Tuning a minibinder against a Micromonospora WD40 repeat protein

The target is a WD40 repeat domain-containing protein from Micromonospora.

Target sequence, possibly a single domain of the protein: DGTTLLVTAGGDRVVRLWDPDSLQPAGELHGHTSRIYAVGTWSRPGGTTMLVSAGYDRIVRLWDPDSLQPAGELHGHTSAINAVGTWSRPDGTTLLVTAGDDRVVRLWDPDSLQPAGELHGHTSRINAVGTWSRPDGTTLLVTAGDDACVLTWKTTCNER

Starting minibinder sequence: RKLYLFSQDKDGKFRIKSGDKVKLLKPVKDKDGNKAYAFEVEGKQYLINKDFKIKPYEPKDQQ

All structures and binding effects described here are computed predictions, and none has been measured.

Variant 1. The prediction for the binder swap K17H is weaker binding. In the binder's second strand, Lys17 hydrogen bonds to the backbone of target Val84, whereas histidine rests against target Val39. The shorter side chain probably cannot reproduce lysine's reach, and a new backbone bond between binder Gln8 and target Ala9 does not make up the difference. The starting design remains the baseline, the best design so far.

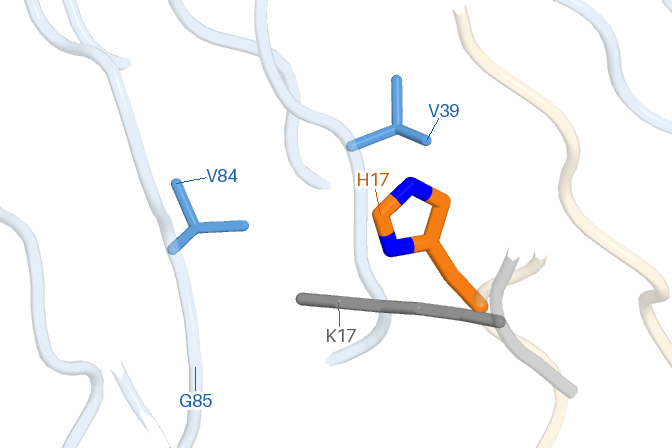
K17H beside target Val39, Val84 and Gly85, with the old side chain in gray, the new one in orange and target residues in blue. Each close-up shows one of several predicted models, with close polar atoms joined by dashes; the text follows the consensus of the predictions, so the two can differ.

Variant 2. Carrying E42Y, the binder is predicted to bind far less strongly. Its Glu42 sits in a loop and hydrogen bonds to target Thr4. With tyrosine there, the complex has no reliable modelled arrangement, so new contacts cannot be read. A bulky ring may be a poor substitute for the carboxylate at this polar contact, and glutamate stays.

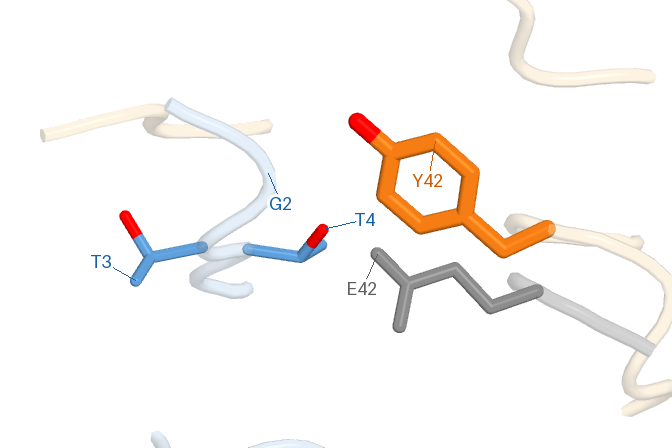
E42Y laid onto the earlier design's pose, near target Gly2, Thr3 and Thr4.

Variant 3. If L5M goes into the binder, the target is expected to hold it about as tightly as before. Leu5, in the binder's first strand, lies against target Val7, Val39, Gly40, Thr41 and Leu51, and methionine meets the same residues. This largely nonpolar patch seems to accept either greasy side chain. With nothing gained, the baseline keeps leucine.

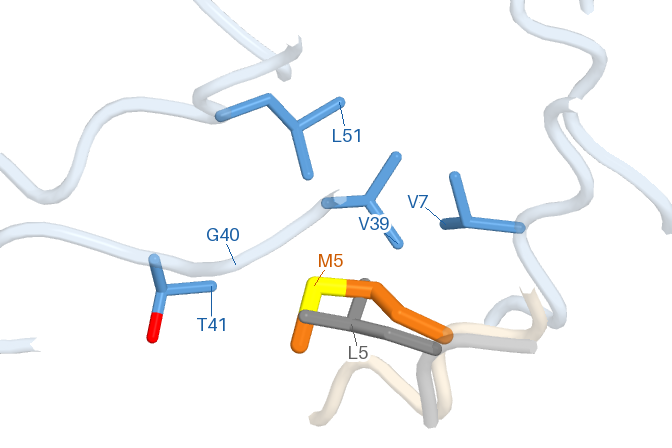
L5M among target Val7, Val39, Gly40, Thr41 and Leu51.

Variant 4. The computed result for D9V is a large loss of binding. Asp9, in the binder's first strand, only grazes target Tyr37, and the valine variant cannot be placed on the target with confidence. So faint a contact does not explain the loss. Aspartate, which is retained, might instead help shape the loop that follows.

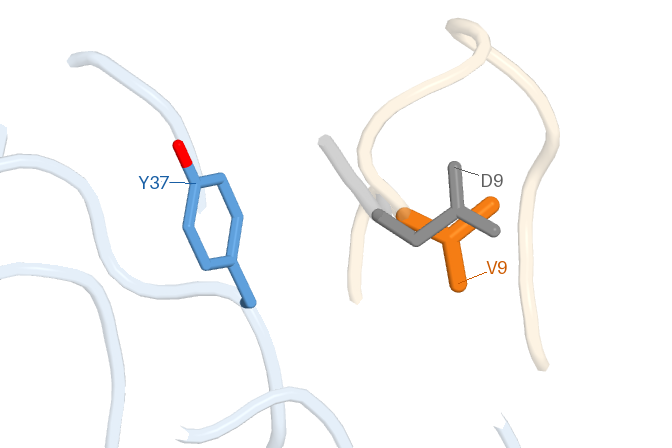
D9V next to target Tyr37.

Variant 5. With F52L/P56K, the binder is predicted to bind more strongly. Both swaps lie in its seventh strand. Phe52 covered target Thr8, Ala9 and Gly10, while the smaller leucine touches only Thr8. Lys56 keeps proline's contact with target Leu23 and also reaches target Asp21, hydrogen bonding to its backbone, in a spot where positive charge is plausibly welcome. Elsewhere, binder Arg15 gains bonds to the backbone of target Asn82 and Asn127. Neither swap can be credited alone, and both enter the new baseline.

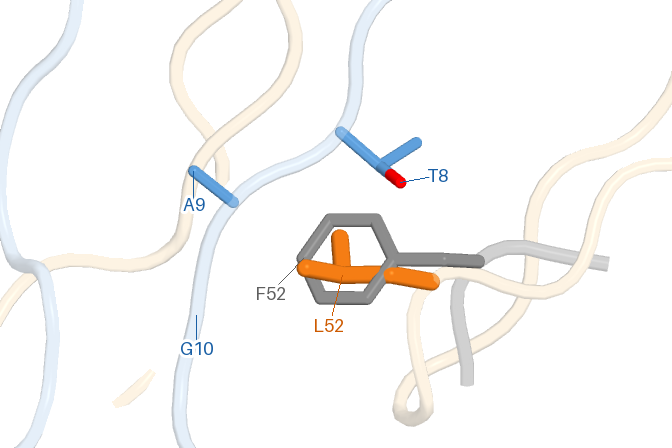
F52L beside target Thr8, Ala9 and Gly10.

Variant 6. Introducing K10L should, by prediction, make the binder a looser partner. From a binder loop, Lys10 leans on target Tyr37, hydrogen bonds to Asn82 and forms a salt bridge with Asp101. Leucine preserves only the Tyr37 contact. Those polar links appear to be worth more than any relief from removing a positive charge near target Arg125, so lysine stays.

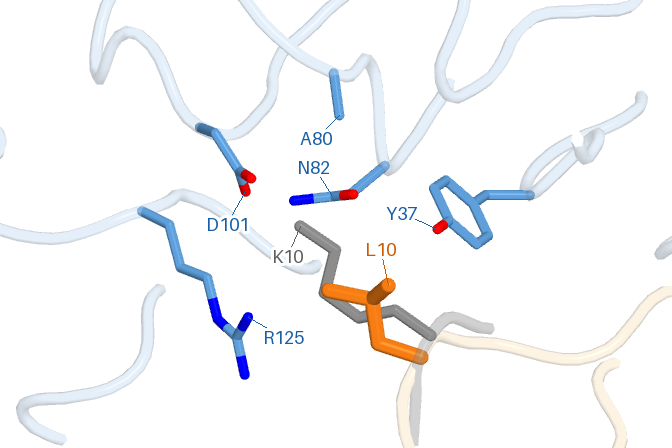
K10L with target Tyr37, Asn82, Asp101 and Arg125.

Variant 7. The prediction for R1Y/L3I is impaired binding. At the binder's tip, tyrosine replaces Arg1's salt bridge to target Asp66 with a hydrogen bond, and the bonds to the backbone of target Asp1 and Pro65 disappear. In the first strand, Leu3 touched target Leu5, Val7, Thr41 and Pro65, while isoleucine meets only Thr41 and Leu51. Either change could be responsible, and neither is carried forward.

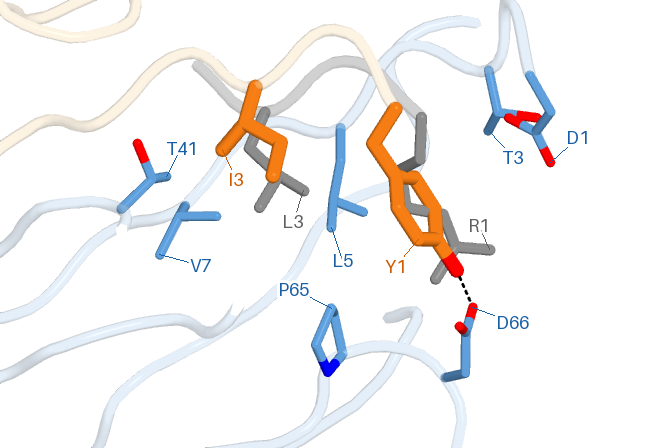
R1Y/L3I with target Asp1, Thr3, Leu5, Val7, Thr41, Pro65 and Asp66.

Variant 8. Bearing V41E, the binder is expected to bind much more weakly. Val41, in its fifth strand, makes only glancing contact with target Thr4 and Leu6, and the glutamate variant yields no trustworthy bound structure. The contacts alone leave this unexplained. A charge may be costly so near the target's leucine, or losing a strand-friendly valine may unsettle the binder's fold. The baseline is unchanged.

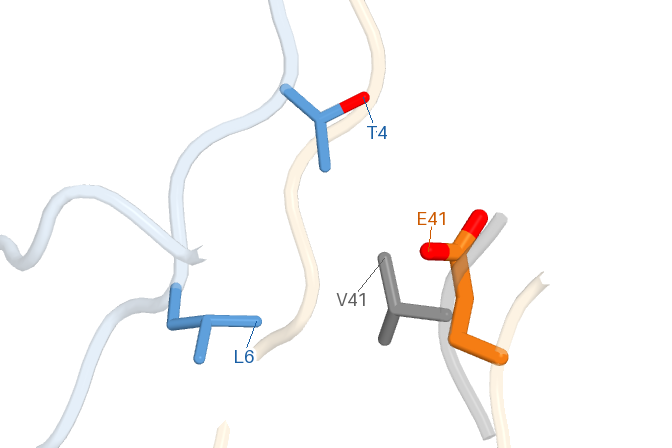
V41E near target Thr4 and Leu6.

Variant 9. If R15K is built in, the target is predicted to find the binder an equally good partner. Arg15, in the binder's second strand, hydrogen bonds to the backbone of target Asn82 and Asn127, while lysine finds no lasting contact. Those bonds may contribute little, although binder Ile54 also gains contact with target Thr8 and binder Leu3 loses target Val7. Arginine stays.

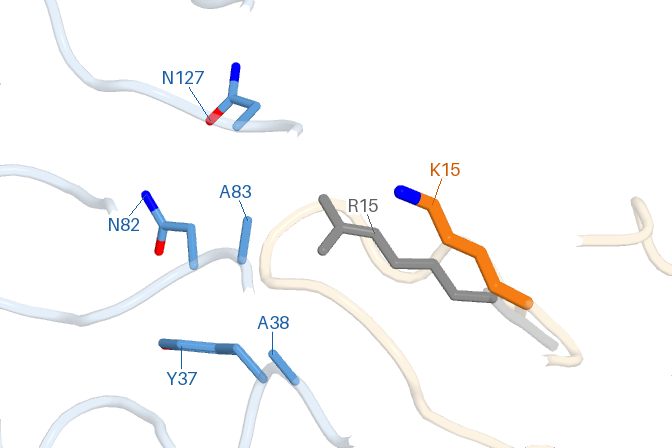
R15K near target Tyr37, Ala38, Asn82, Ala83 and Asn127.

Variant 10. The modelled effect of Y4K is weaker binding. Binder Tyr4 pairs its backbone with target Leu5 and Val7, as neighbouring strands do in a sheet, and lays its ring against target Thr4 and Leu6. Lysine keeps the backbone bonds but loses that packing, and binder Arg15 lets go of target Asn82. Strand pairing seems to benefit from side-chain cover, and tyrosine is kept.

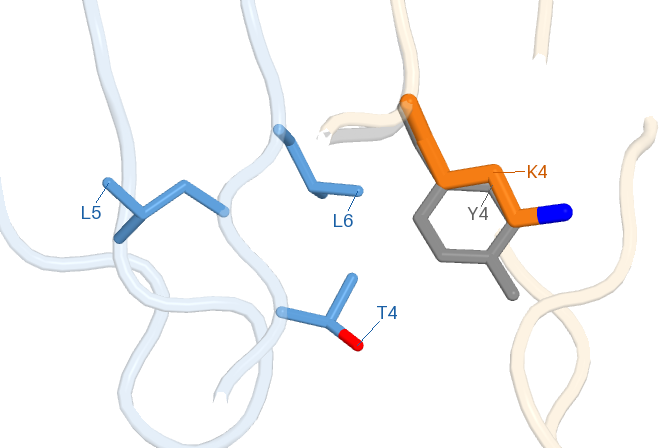
Y4K alongside target Thr4, Leu5 and Leu6.

Variant 11. With R1Y alone, the binder is predicted to bind less strongly. Tyrosine again lies against target Thr3, Leu5, Pro65 and Asp66, offering Asp66 a hydrogen bond in place of a salt bridge. Binder Leu3 also loses touch with target Val7 and Pro65. The aspartate probably prefers a charged partner, so arginine stays. Because R1Y is harmful by itself, variant 7 cannot tell us what L3I does alone.

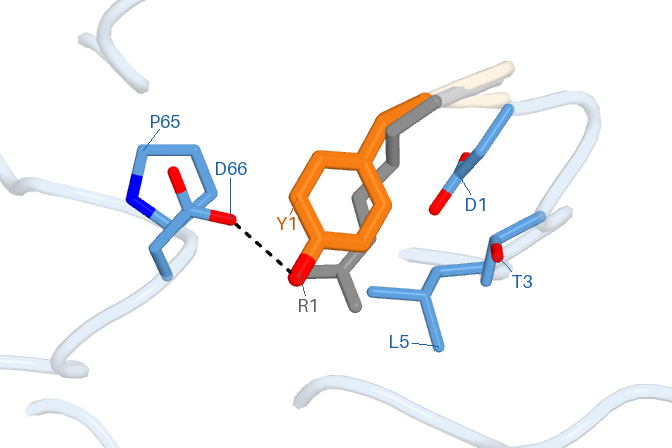
R1Y with target Asp1, Thr3, Leu5, Pro65 and Asp66.

Variant 12. Put L3W into the binder, and the target is expected to find it a tighter partner. Tryptophan keeps leucine's contacts with target Leu5, Val7, Thr41 and Pro65 and extends to Leu51. Its broad ring likely fills this hydrophobic patch more completely, outweighing small losses such as the bond from binder Arg1 to the backbone of target Pro65. This variant becomes the baseline.

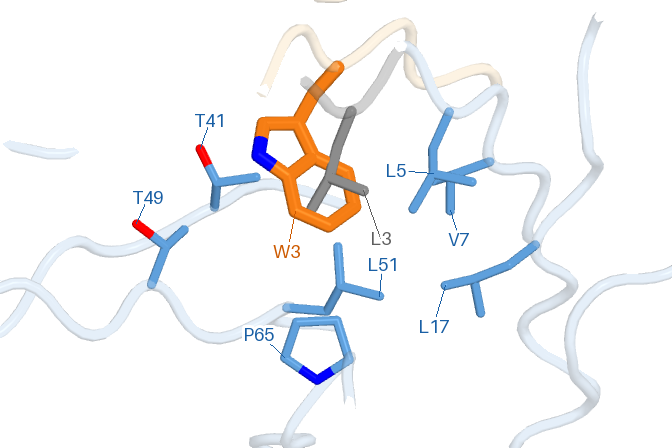
L3W among target Leu5, Val7, Thr41, Leu51 and Pro65.

Variant 13. The computed result for I54M is reduced binding. From the binder's seventh strand, Ile54 nestles against target Leu6, Thr8, Trp18 and Leu23, but methionine holds on to Leu6 alone. Both side chains are nonpolar, so shape is the likely difference, with the compact, branched one fitting better than the flexible one. Isoleucine stays.

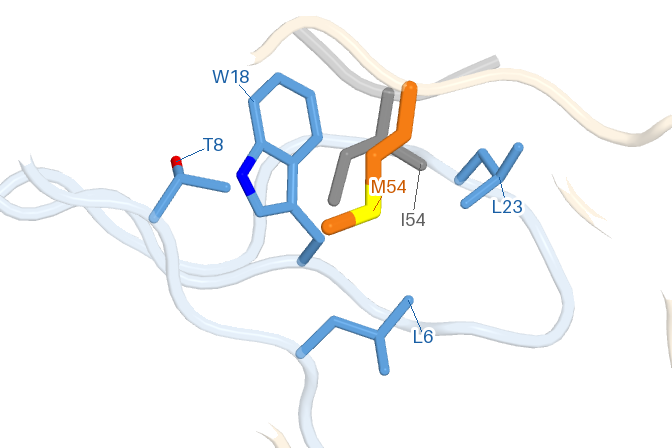
I54M with target Leu6, Thr8, Trp18 and Leu23.

Variant 14. Carrying L52T, the binder is modelled as binding less tightly. In the current baseline, its Leu52 touches target Thr8 and Ala9. Threonine keeps the Ala9 contact and exchanges the packing against Thr8 for a hydrogen bond from its own backbone. The lost nonpolar surface apparently matters more than the added bond, and the swap is dropped.

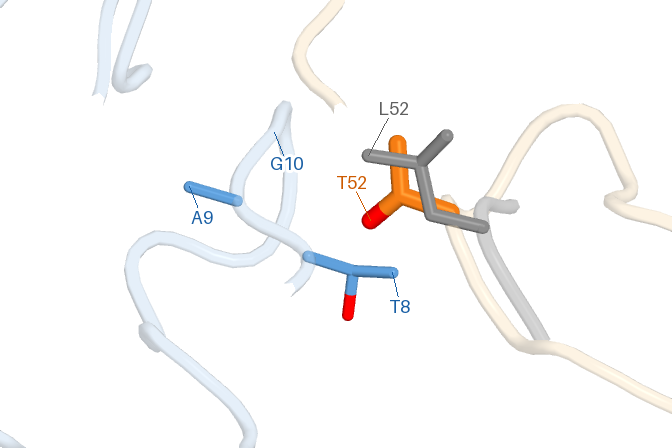
L52T beside target Thr8, Ala9 and Gly10.

Variant 15. If W3K is introduced, the binder is predicted to become a far looser partner. Lysine still reaches target Leu51 and Pro65 but gives up tryptophan's contacts with Leu5, Val7 and Thr41. The binder's neighbouring Arg1 and Lys2 lose some packing too. A slender, charged side chain probably leaves the hydrophobic patch poorly covered while being costly to bury. Tryptophan stays.

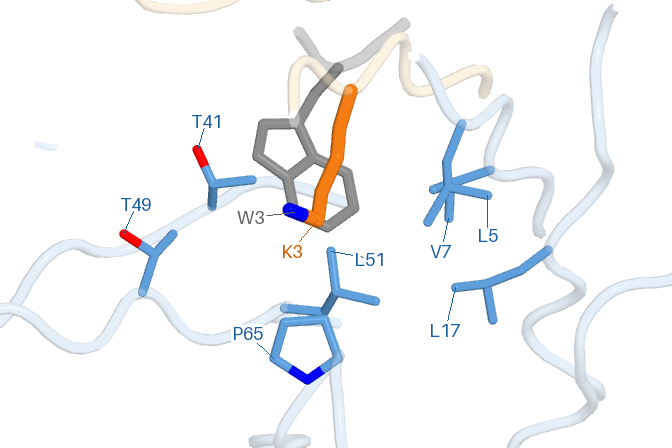
W3K among target Leu5, Val7, Thr41, Leu51 and Pro65.

Variant 16. The prediction for R15K, now on the baseline containing Trp3, is essentially unaltered binding. This time lysine hydrogen bonds to the backbone of target Tyr37 and Asn82, where arginine reached Asn82 and Asn127. Together with variant 9, this suggests that the exact partners of binder position 15 matter little. The baseline keeps arginine.

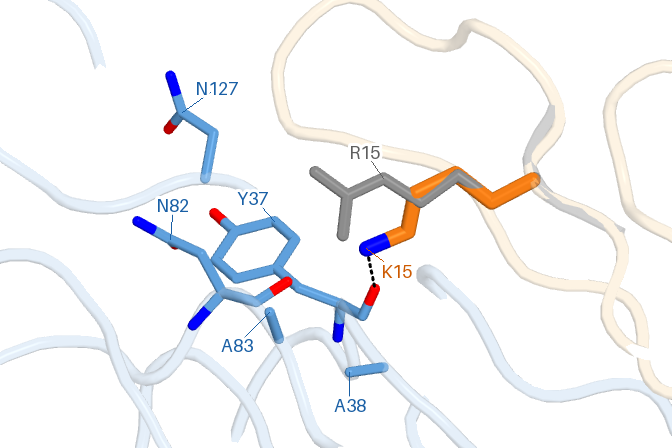
R15K with target Tyr37, Ala38, Asn82, Ala83 and Asn127.

Variant 17. With L5Q/K55R, the binder is expected to bind more weakly. Glutamine at binder position 5 stays against target Val39 and Gly40 but loses Val7 and Thr41. At position 55, in the seventh strand, lysine and arginine both merely brush target Leu23. A polar amide on a patch that accepts leucine and methionine is the likelier cause, though the swaps are not tested separately. Both are discarded.

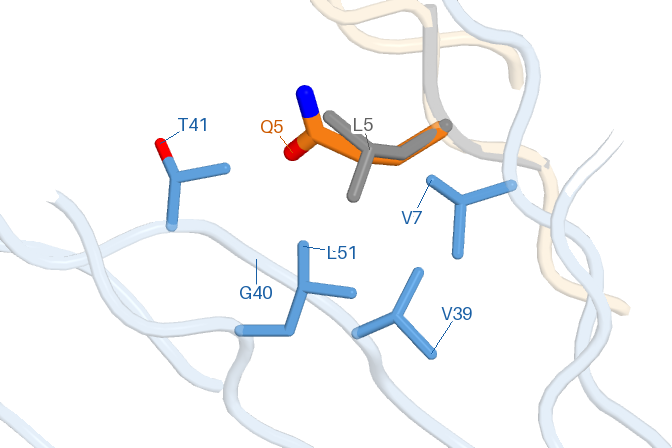
L5Q among target Val7, Val39, Gly40, Thr41 and Leu51.

Variant 18. Once F6I is built in, the target is predicted to hold the binder more tightly. This first-strand position keeps its backbone bonds to target Val7 and Ala9, while its side-chain contact shifts from Thr8 to Leu6. Binder Gln8 gains a backbone bond to target Ala9, and binder Phe39 meets target Leu6, although binder Tyr4 loses that leucine and Arg15 loses its bonds. Branched isoleucine favors strand geometry and may help the pairing extend. This variant becomes the baseline.

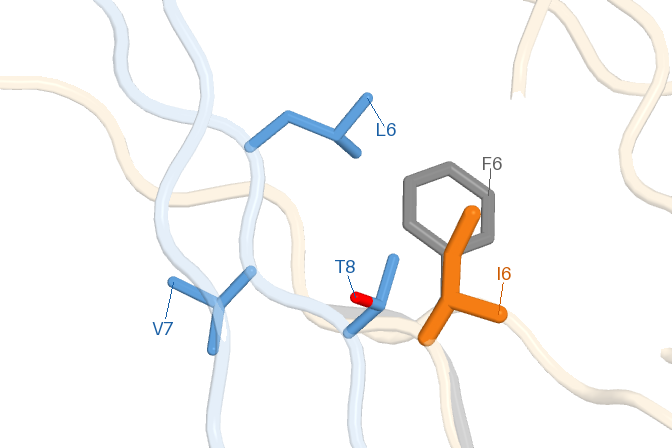
F6I alongside target Leu6, Val7 and Thr8.

Variant 19. The modelled outcome for Q8L is about the same binding. Either residue at this first-strand position bonds to target Ala9 from backbone to backbone, which may be why the side chain makes little difference. Binder Lys10 gains packing against target Asn82 and Arg125, and binder Asp11 forms a salt bridge with that arginine, without a clear benefit. Glutamine stays.

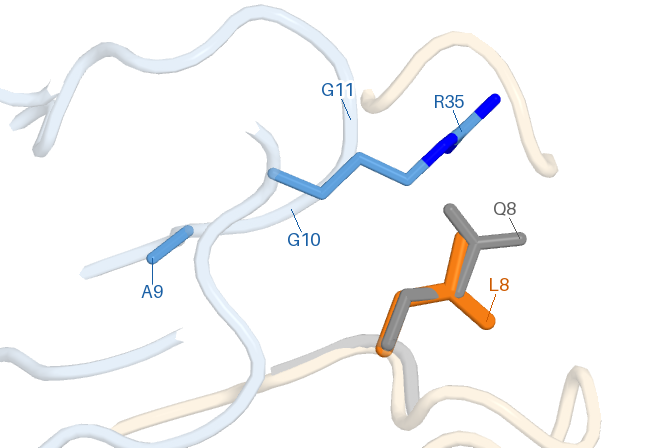
Q8L near target Ala9, Gly10, Gly11 and Arg35.

The best design overall is variant 18, which carries L3W/F6I/F52L/P56K. It is predicted to bind far better than the starting design, and its interface is modelled with confidence.

Final sequence: RKWYLISQDKDGKFRIKSGDKVKLLKPVKDKDGNKAYAFEVEGKQYLINKDLKIKKYEPKDQQ

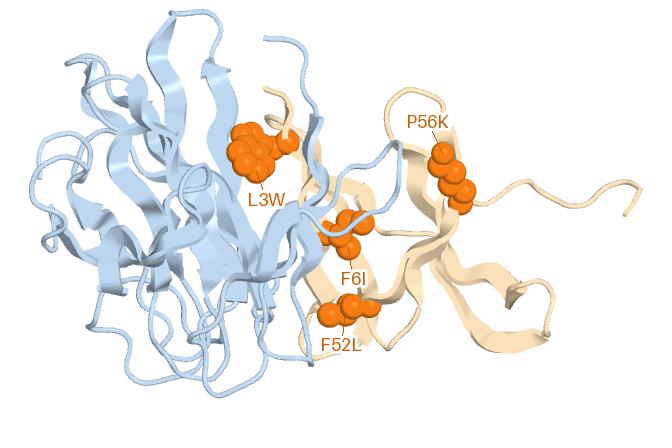
The whole final complex, with the target in pale blue, the binder in pale orange and the side chains of L3W/F6I/F52L/P56K as orange spheres.

The predictions favor a binder whose first strand pairs with the target's backbone from Thr3 to Ala9, through binder positions 2, 4, 6 and 8, and covers the adjoining nonpolar surface. That calls for a large hydrophobic residue at position 3, where tryptophan does best among those tried, along with tyrosine at 4, leucine or methionine at 5 and isoleucine at 6. Binder Ile54 supplies a further hydrophobic anchor against target Leu6, Trp18 and Leu23, and the binder's Leu52 and Lys56 are favored as a pair.

Around that core, the predictions favor keeping the polar links from binder Arg1 to target Asp66, binder Lys10 to target Asn82 and Asp101, binder Lys17 to the backbone of target Val84, and binder Glu42 to target Thr4. Binder positions 8 and 15 tolerate the swaps tried. They argue against lysine at 3 or 4, threonine at 52, methionine at 54 and probably glutamine at 5. A light contact is also no guarantee of a free position: D9V and V41E both bring large predicted losses, so the binder's Asp9 and Val41 are best left in place.